# Nanobody substitutions against a Bacillales nucleotidyltransferase domain

The target is a nucleotidyltransferase domain-containing protein from Bacillales, possibly represented here by a single domain.

Target sequence: MARTEAEIREMIKQYVNALEREISVKRVILYGSYAKGTATNDSDIDIAVESNDFSDHYLKEWQRLYRYVWKSGADPLLEPRPLLRDSEPFMTEEILKTGKVIYEADKETALPD

Its site includes a helical face (Leu59, Trp62, Gln63, Tyr66, Arg67, Trp70, Lys71) and an acidic patch of loops and strands (Thr40, Asp42, Ser43, Asp44, Asp46 and Pro76 through Glu79). All structures and binding outcomes here are computer predictions, not measurements.

Starting nanobody: EVQLVESGGGLVQPGGSLRLSCAASGRTLSNVWDGWFRQAPGKGRELVASILLKFNFTYYPDSVEGRFTISRDNAKRMVYLQMNSLRAEDTAVYYCAALYRIGPGNRKLYWGQGTQVTVSS

Predicted complex (target, then binder):
């Protein structure tokens, strides 16, 4: 059985709470099969993490995002990536076009339910 | 299908070392991630070591960092956990786990049956 959207939102809330001990999270965008509504029990839970705090060391930032999957106790199928607008413009465009914002910090408000 | 079998558990004195092995057999799939979990009586499963193969990233929680090391021998389909400076609180059943790609956008987590590690005087 695929995870429900409520389960994913709760997982991401816990993930972001843990990650924010090191960086500020601007948004989390769910993409792939969960965003399209075609996910199964074995589907990756694909998220892109947007932050102004990412350094130029992209591999280290990617490693940090995975570390917090494990550290927060999130589902092992959670597959995070940093949203890298300048270095990955085509991937960024596709994620923003097809994805669903499931977390948004501050007064820029969380995605409506 | 993939099968995982742990070995190398046993009784060891505090300060001692053990090396756990996890042998994979069966269907050959693209391995994504390997991990070791432990479960003490009355507690939930705790991740104690992992490696993400794509980037060769390792992770250890603070409770074992510097004492435990995960390693792999891909040719033999083996994953290892070297445990040094063992403490009584490391007593648990240890499980290996592996995540394999089973299709585009799909991965499956497999578990071993566990091996007992007991740290006692």

Numbering is sequential along each chain rather than by an antibody scheme. Each variant is made from and compared with the running best, initially this starting nanobody. Substitutions are always in the binder.

## The acidic patch and the helical face

Problem 1. In the binder's CDR3, Arg101 forms a salt bridge with target Asp44, and Gly105 hydrogen-bonds to that residue backbone to backbone. How would R101S+G105L change the predicted interaction?

Solution. It would weaken it greatly, leaving no reliable docking arrangement. Losing a positive charge beside an acidic patch is a plausible cause, though the leucine may contribute.

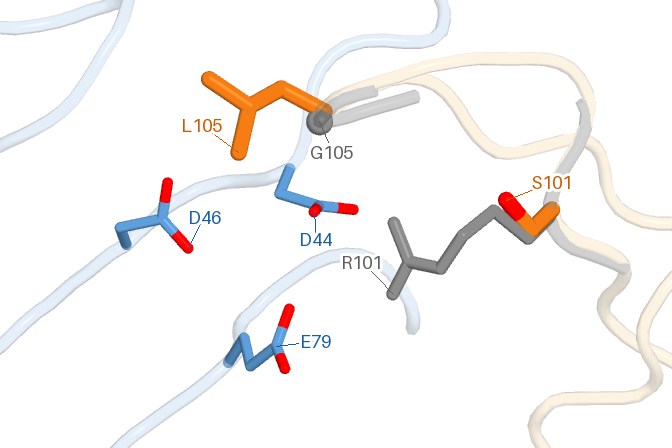
R101S+G105L laid onto the earlier pose near target Asp44, Asp46 and Glu79, with old side chains gray, new ones orange and target residues blue. Throughout, dashed lines are the polar contacts of just the one model drawn; the text goes by what most predictions agree on, which may be fewer bonds.

Problem 2. Binder Trp33 in CDR1 rests against target Trp70, and Phe55 in CDR2 against target Leu59 and Trp62. Does W33L+F55S improve or worsen predicted binding?

Solution. It worsens it sharply, and the model cannot place the binder with confidence. Serine probably cannot replace phenylalanine's nonpolar cover of the helix, but neither substitution is tested alone.

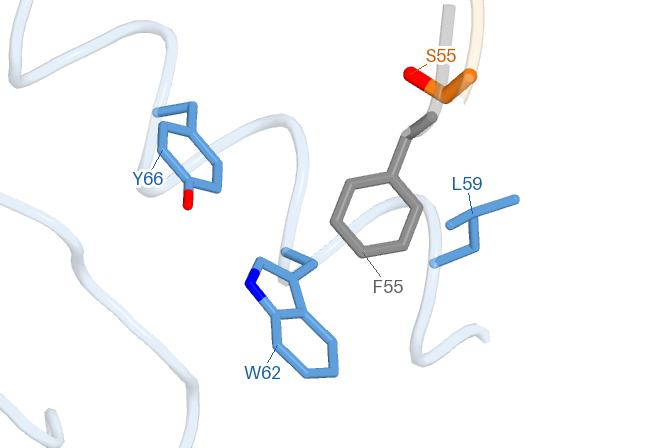
F55S laid onto the earlier pose beside target Leu59, Trp62 and Tyr66.

Problem 3. Binder Trp33 touches target Trp70, while Lys54 has no steady partner. Binder Asn106 meets target Asp42 and hydrogen-bonds to Ser43. Binder Arg107 bridges to target Asp44 and Glu79 and bonds to the backbones of Asp42 and Leu77. Is W33Y+K54P+N106L+R107K predicted to be harmful or helpful?

Solution. Very harmful, apparently, with no dependable pose. Leucine cannot make asparagine's side-chain hydrogen bonds, and proline may distort CDR2, but the blame cannot be divided.

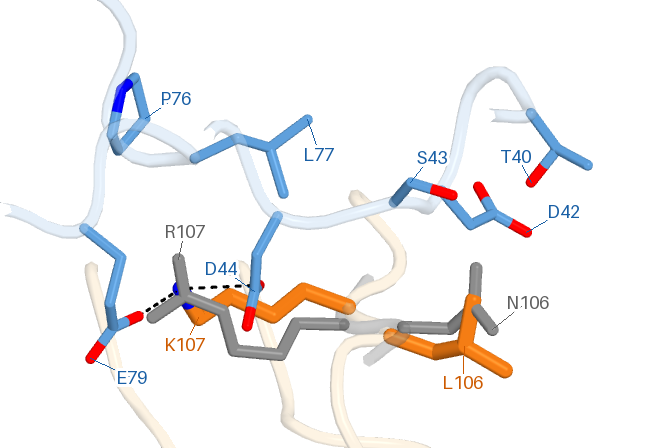
N106L+R107K near target Asp42, Ser43, Asp44 and Glu79.

Problem 4. Beside binder Arg107, with its bridges to target Asp44 and Glu79, Lys108 only grazes target Asp42. With R107K+K108R, would the binder be expected to hold more firmly?

Solution. Yes, more firmly, and this becomes the running best. Lys107 keeps both bridges and the backbone bond to Asp42, while Arg108 adds a salt bridge to Asp42. That extra charge pairing likely explains the gain. The lysine's presence here suggests it does not by itself explain the previous loss.

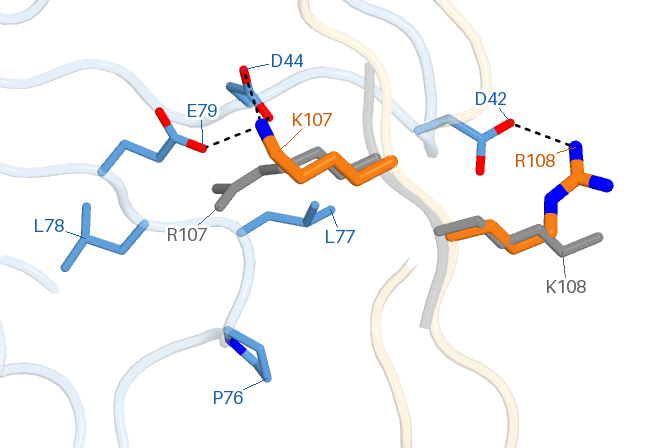
R107K+K108R near target Asp42, Asp44 and Glu79.

## CDR2 and its neighbours around target Trp70

Problem 5. Binder Tyr59 lies against target Arg67, Trp70 and Lys71, and binder Ile102 against target Asp42. Does Y59E+I102A do anything to predicted binding?

Solution. Yes, it weakens it greatly. Glu59 gains a salt bridge to Arg67 and a hydrogen bond to target Gln63 but leaves Trp70 and Lys71, and Ala102 has no steady contact. The new polar bonds apparently cannot repay the lost packing.

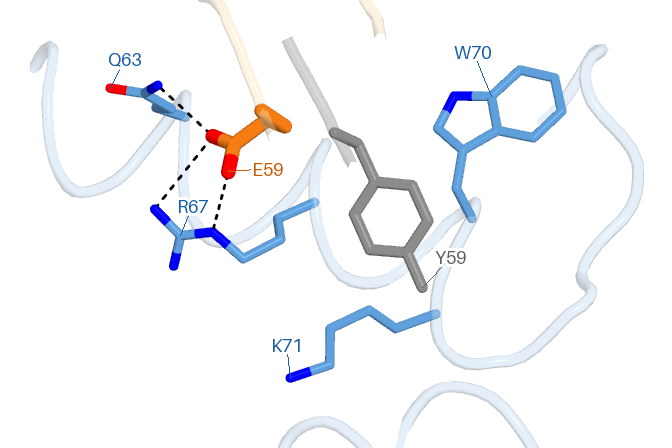
Y59E among target Gln63, Arg67, Trp70 and Lys71.

Problem 6. Binder Leu52 touches target Tyr66 and Trp70, Phe57 spans the helix from Leu59 to Trp70, and Tyr59 covers Arg67, Trp70 and Lys71. Binder Arg108 bridges to target Asp42. How would L52I+F57I+Y59F+R108K change the predicted interaction?

Solution. It would weaken it severely. Ile52 keeps only Tyr66, Ile57 touches Gln63 and Arg67, Phe59 keeps only Trp70, and Lys108 loses the bridge. These individually conservative substitutions probably add up to a looser fit in both regions.

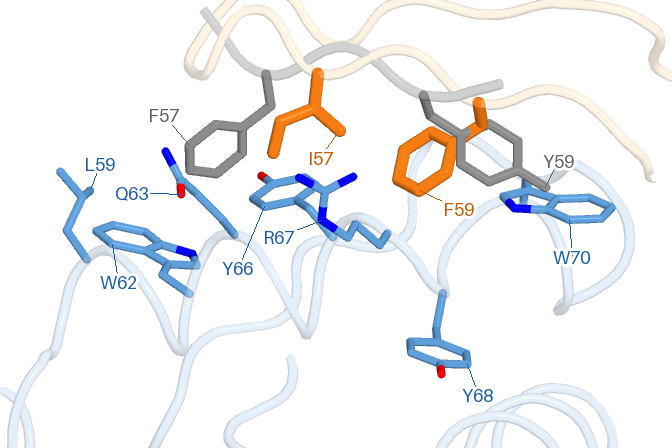
F57I+Y59F against the target helix around Gln63, Arg67 and Trp70.

Problem 7. Binder Leu52 sits against target Tyr66 and Trp70, and Gly105 shares a backbone bond with target Asp44. Does L52F+G105Y improve or worsen predicted binding?

Solution. It worsens it drastically, and no trustworthy pose emerges. Either new ring may crowd its surroundings, although there are no contacts to confirm this.

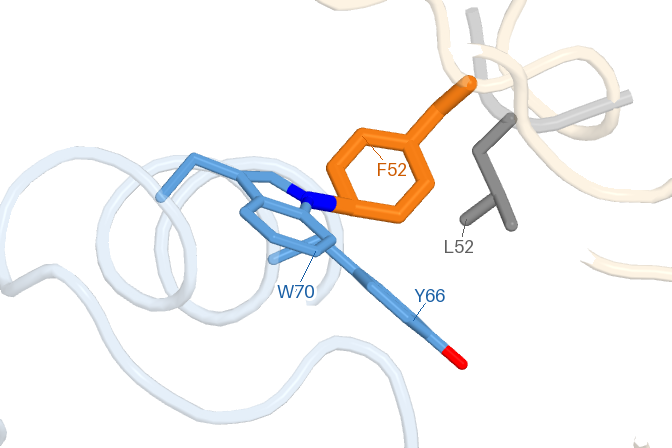
L52F beside target Tyr66 and Trp70.

Problem 8. Binder Ser50 brushes target Trp70, while Tyr59 contacts target Arg67, Trp70 and Lys71. Is S50K+Y59F harmful or helpful in the prediction?

Solution. Very harmful, apparently. The binder shifts, with Lys50 bridging to target Glu79 and Phe59 touching Tyr66 and Trp70. Some other contacts form, but binder Ile102, Gly105 and Asn106 lose their hold on target Asp42 and Asp44. The long lysine may favor a placement that pulls CDR3 out of register.

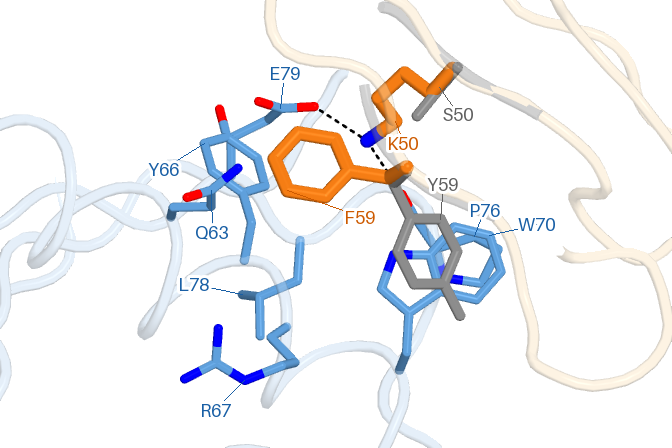
S50K+Y59F near target Tyr66, Trp70 and Glu79, with the old binder laid onto the new pose.

Problem 9. Binder Ser50, Leu52 and Tyr59 surround target Trp70, and Leu109 skims target Pro76. Would S50G+L52M+Y59S+L109A give a firmer predicted hold?

Solution. No, a far weaker one, without a credible pose. Removing the Tyr59 ring while reshaping position 52 plausibly undoes the packing around Trp70.

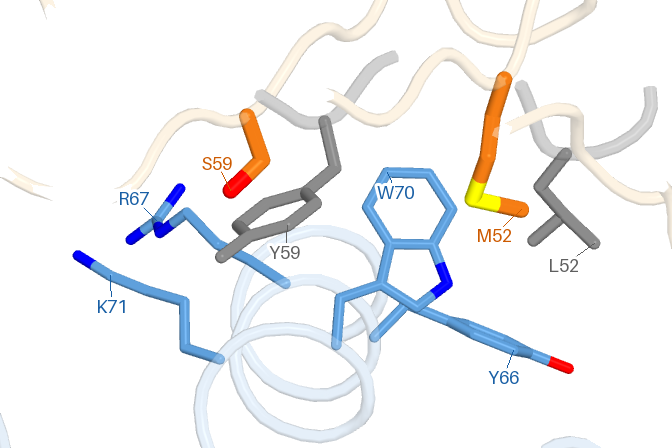
L52M+Y59S near target Tyr66, Arg67, Trp70 and Lys71.

Problem 10. Binder Ser50 lightly touches target Trp70, and Phe57 contacts target Leu59, Trp62, Gln63, Tyr66 and Trp70. Does S50G+F57L do anything to predicted binding?

Solution. Yes, it strengthens it, and both substitutions join the running best. Gly50 still skims Trp70, Leu57 contacts just Gln63 and Trp70, and binder Phe55 now reaches Gln63. The contacts do not explain the gain well; smaller residues may let CDR2 settle more comfortably.

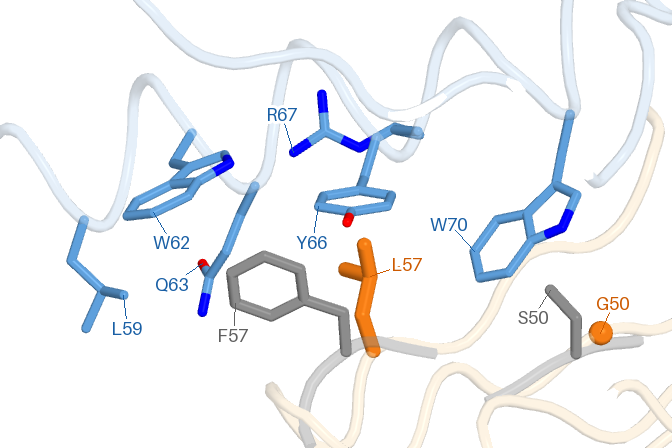
S50G+F57L facing the target helix, including Gln63, Tyr66 and Trp70.

Problem 11. Binder Leu52, Leu57 and Tyr59 all meet target Trp70, also touching Tyr66, Gln63 and Lys71 respectively. Binder Leu109 grazes target Pro76. How would L52N+L57F+Y59I+L109Y change the predicted interaction?

Solution. It would weaken it greatly. Ile59 keeps Trp70 and Lys71 and adds Arg67, and Tyr109 settles on Pro76. However, Asn52 and Phe57 both leave Trp70, and Asn52 hardly reaches Tyr66. Thinner nonpolar cover of Trp70 is a likely cost.

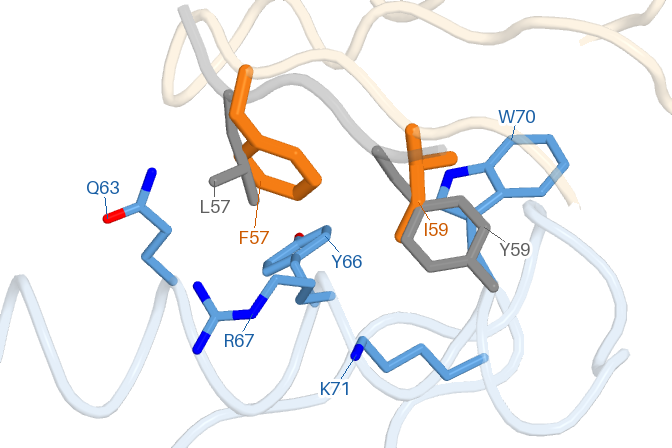
L57F+Y59I near target Gln63, Tyr66, Arg67, Trp70 and Lys71.

## CDR3 at the acidic patch, CDR1 and CDR2 at the helix

Problem 12. Binder Leu99 brushes target Pro76 and Leu77, and Arg108 pairs with target Asp42. Does L99G+R108F improve or worsen predicted binding?

Solution. It worsens it sharply, and the binder's placement becomes uncertain. Phenylalanine cannot form the salt bridge, and glycine may loosen the base of CDR3.

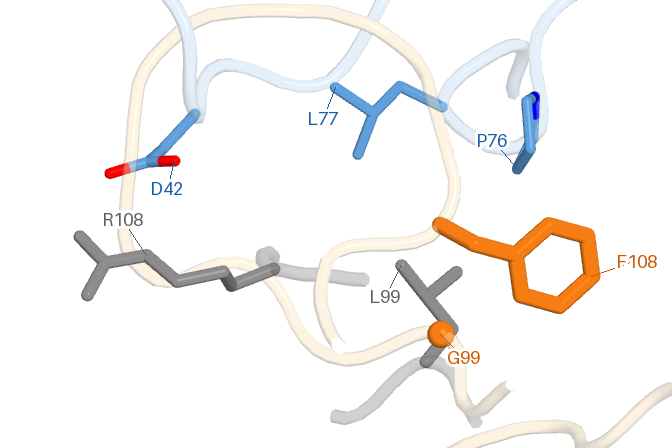
L99G+R108F laid onto the earlier pose near target Asp42, Pro76 and Leu77.

Problem 13. Binder Leu57 contacts target Gln63 and Trp70, and Leu99 skims Pro76 and Leu77. Binder Lys107 bridges to target Asp44 and Glu79, and Arg108 to Asp42. Is L57T+L99Y+K107Y+R108T predicted to be harmful or helpful?

Solution. Very harmful, apparently, with no convincing pose. Stripping positive charge from the loop facing these carboxylates is the likeliest reason, though the other substitutions may matter.

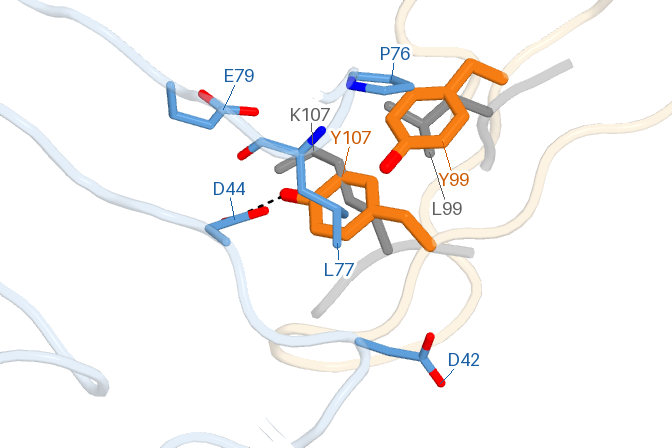
L99Y+K107Y near target Asp44, Pro76, Leu77 and Glu79.

Problem 14. Binder Leu52 touches target Tyr66 and Trp70, Phe55 touches Trp62, Gln63 and Tyr66, and Tyr59 touches Trp70 and Lys71. Binder Gly105 bonds to the backbone of target Asp44. With L52Y+F55Y+Y59T+G105T, is a firmer hold expected?

Solution. No, a weaker one. Tyr52, Tyr55 and Thr105 preserve the old contacts, and Tyr52 adds a hydrogen bond to Trp70. Yet Thr59 and binder Leu57 both lose Trp70, which may outweigh this bond and the gains elsewhere. Position 105 can evidently carry a side chain and keep its backbone bond.

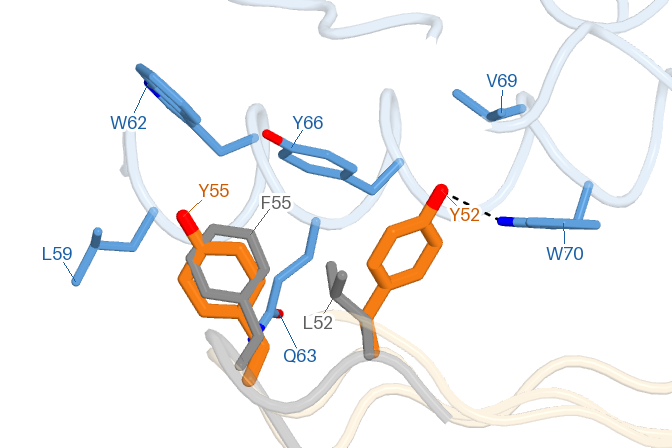
L52Y+F55Y beside target Trp62, Gln63, Tyr66 and Trp70.

Problem 15. Binder Asn106 lies against target Asp42, and Leu109 just reaches target Pro76. Does N106K+L109F do anything to predicted binding?

Solution. Yes, it weakens it. Lys106 keeps Asp42 and hydrogen-bonds to target Thr40 and Ser43, while Phe109 rests on Pro76. These added contacts leave the loss unexplained, although the lysine notably finds no salt bridge.

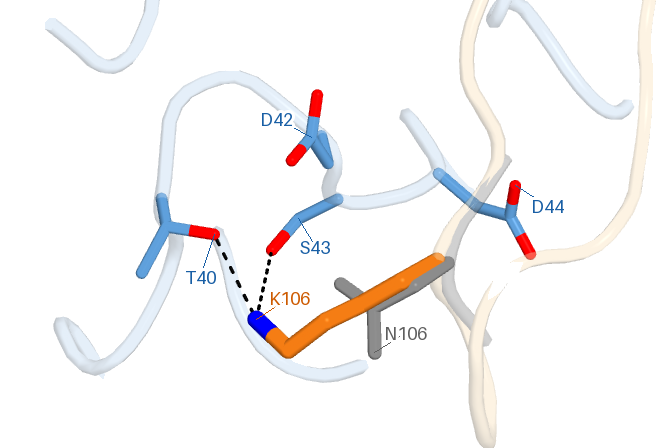
N106K near target Thr40, Asp42, Ser43 and Asp44.

Problem 16. Binder Trp33 contacts target Trp70 and Pro76, Gly105 bonds to the Asp44 backbone, Asn106 touches Asp42, and Leu109 grazes Pro76. How would W33S+G105K+N106Q+L109Q change the predicted interaction?

Solution. It would strengthen it, giving a new running best. Lys105 keeps the backbone bond and adds salt bridges to target Asp44 and Asp46. Gln106 keeps Asp42 and hydrogen-bonds to Thr40, Gln109 rests on Pro76, and binder Arg101 regains a bridge to Asp44 that had lapsed. Ser33 only brushes Trp70, so the tryptophan appears dispensable here. Better charge matching is a plausible reason, but no substitution is isolated.

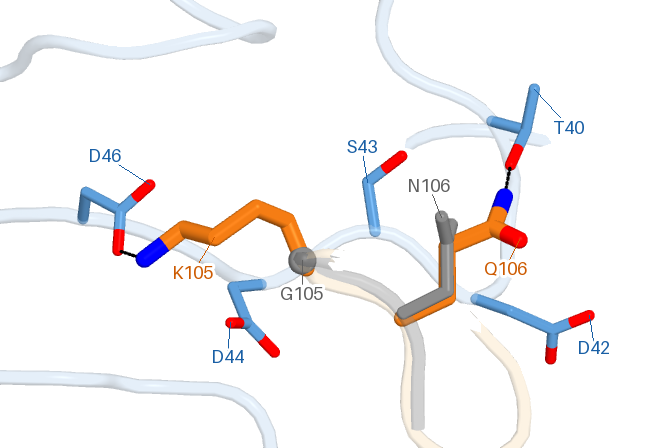
G105K+N106Q near target Thr40, Asp42, Asp44 and Asp46.

## What this target wants from a binder

The overall best carries W33S+S50G+F57L+G105K+N106Q+R107K+K108R+L109Q. Its modelled interface is confident, and it is predicted to bind far better than the starting nanobody.

Final sequence: EVQLVESGGGLVQPGGSLRLSCAASGRTLSNVSDGWFRQAPGKGRELVAGILLKFNLTYYPDSVEGRFTISRDNAKRMVYLQMNSLRAEDTAVYYCAALYRIGPKQKRQYWGQGTQVTVSS

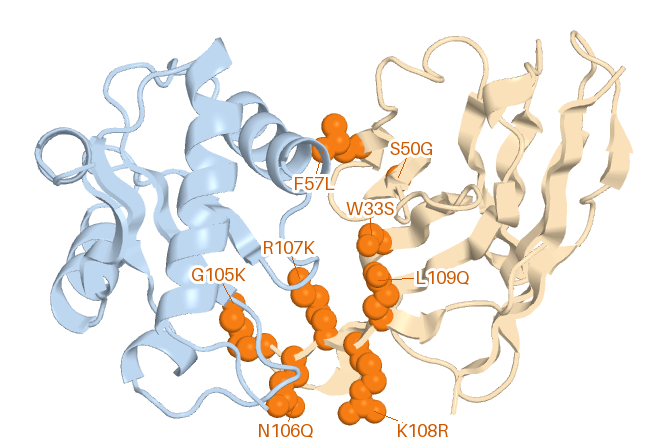
The whole final complex, with the target pale blue, the binder pale orange and side chains that differ from the start as orange spheres.

At the acidic patch, the predictions favor well-placed positive charges in CDR3: binder Arg101, Lys105, Lys107 and Arg108, facing target Asp42, Asp44, Asp46 and Glu79. Positions 105 and 107 also provide backbone hydrogen bonds. Neutral, polar glutamines suit 106 and 109, with Ile102 against target Asp42 and Leu99 against Pro76.

At the helix, they favor nonpolar and aromatic packing. Binder Leu52, Leu57, Tyr59 and framework Leu47 surround target Trp70, while Phe55 covers Trp62, Gln63 and Tyr66. Small residues are accommodated at binder positions 33 and 50.

The predictions argue against removing CDR3's positive charges, placing bulky nonpolar or aromatic residues at 105, or putting lysine at 50. Every variant replacing Leu52 or Tyr59 also fares worse. Because substitutions always come in groups, these preferences are inferences, and extra contacts alone do not guarantee better predicted binding.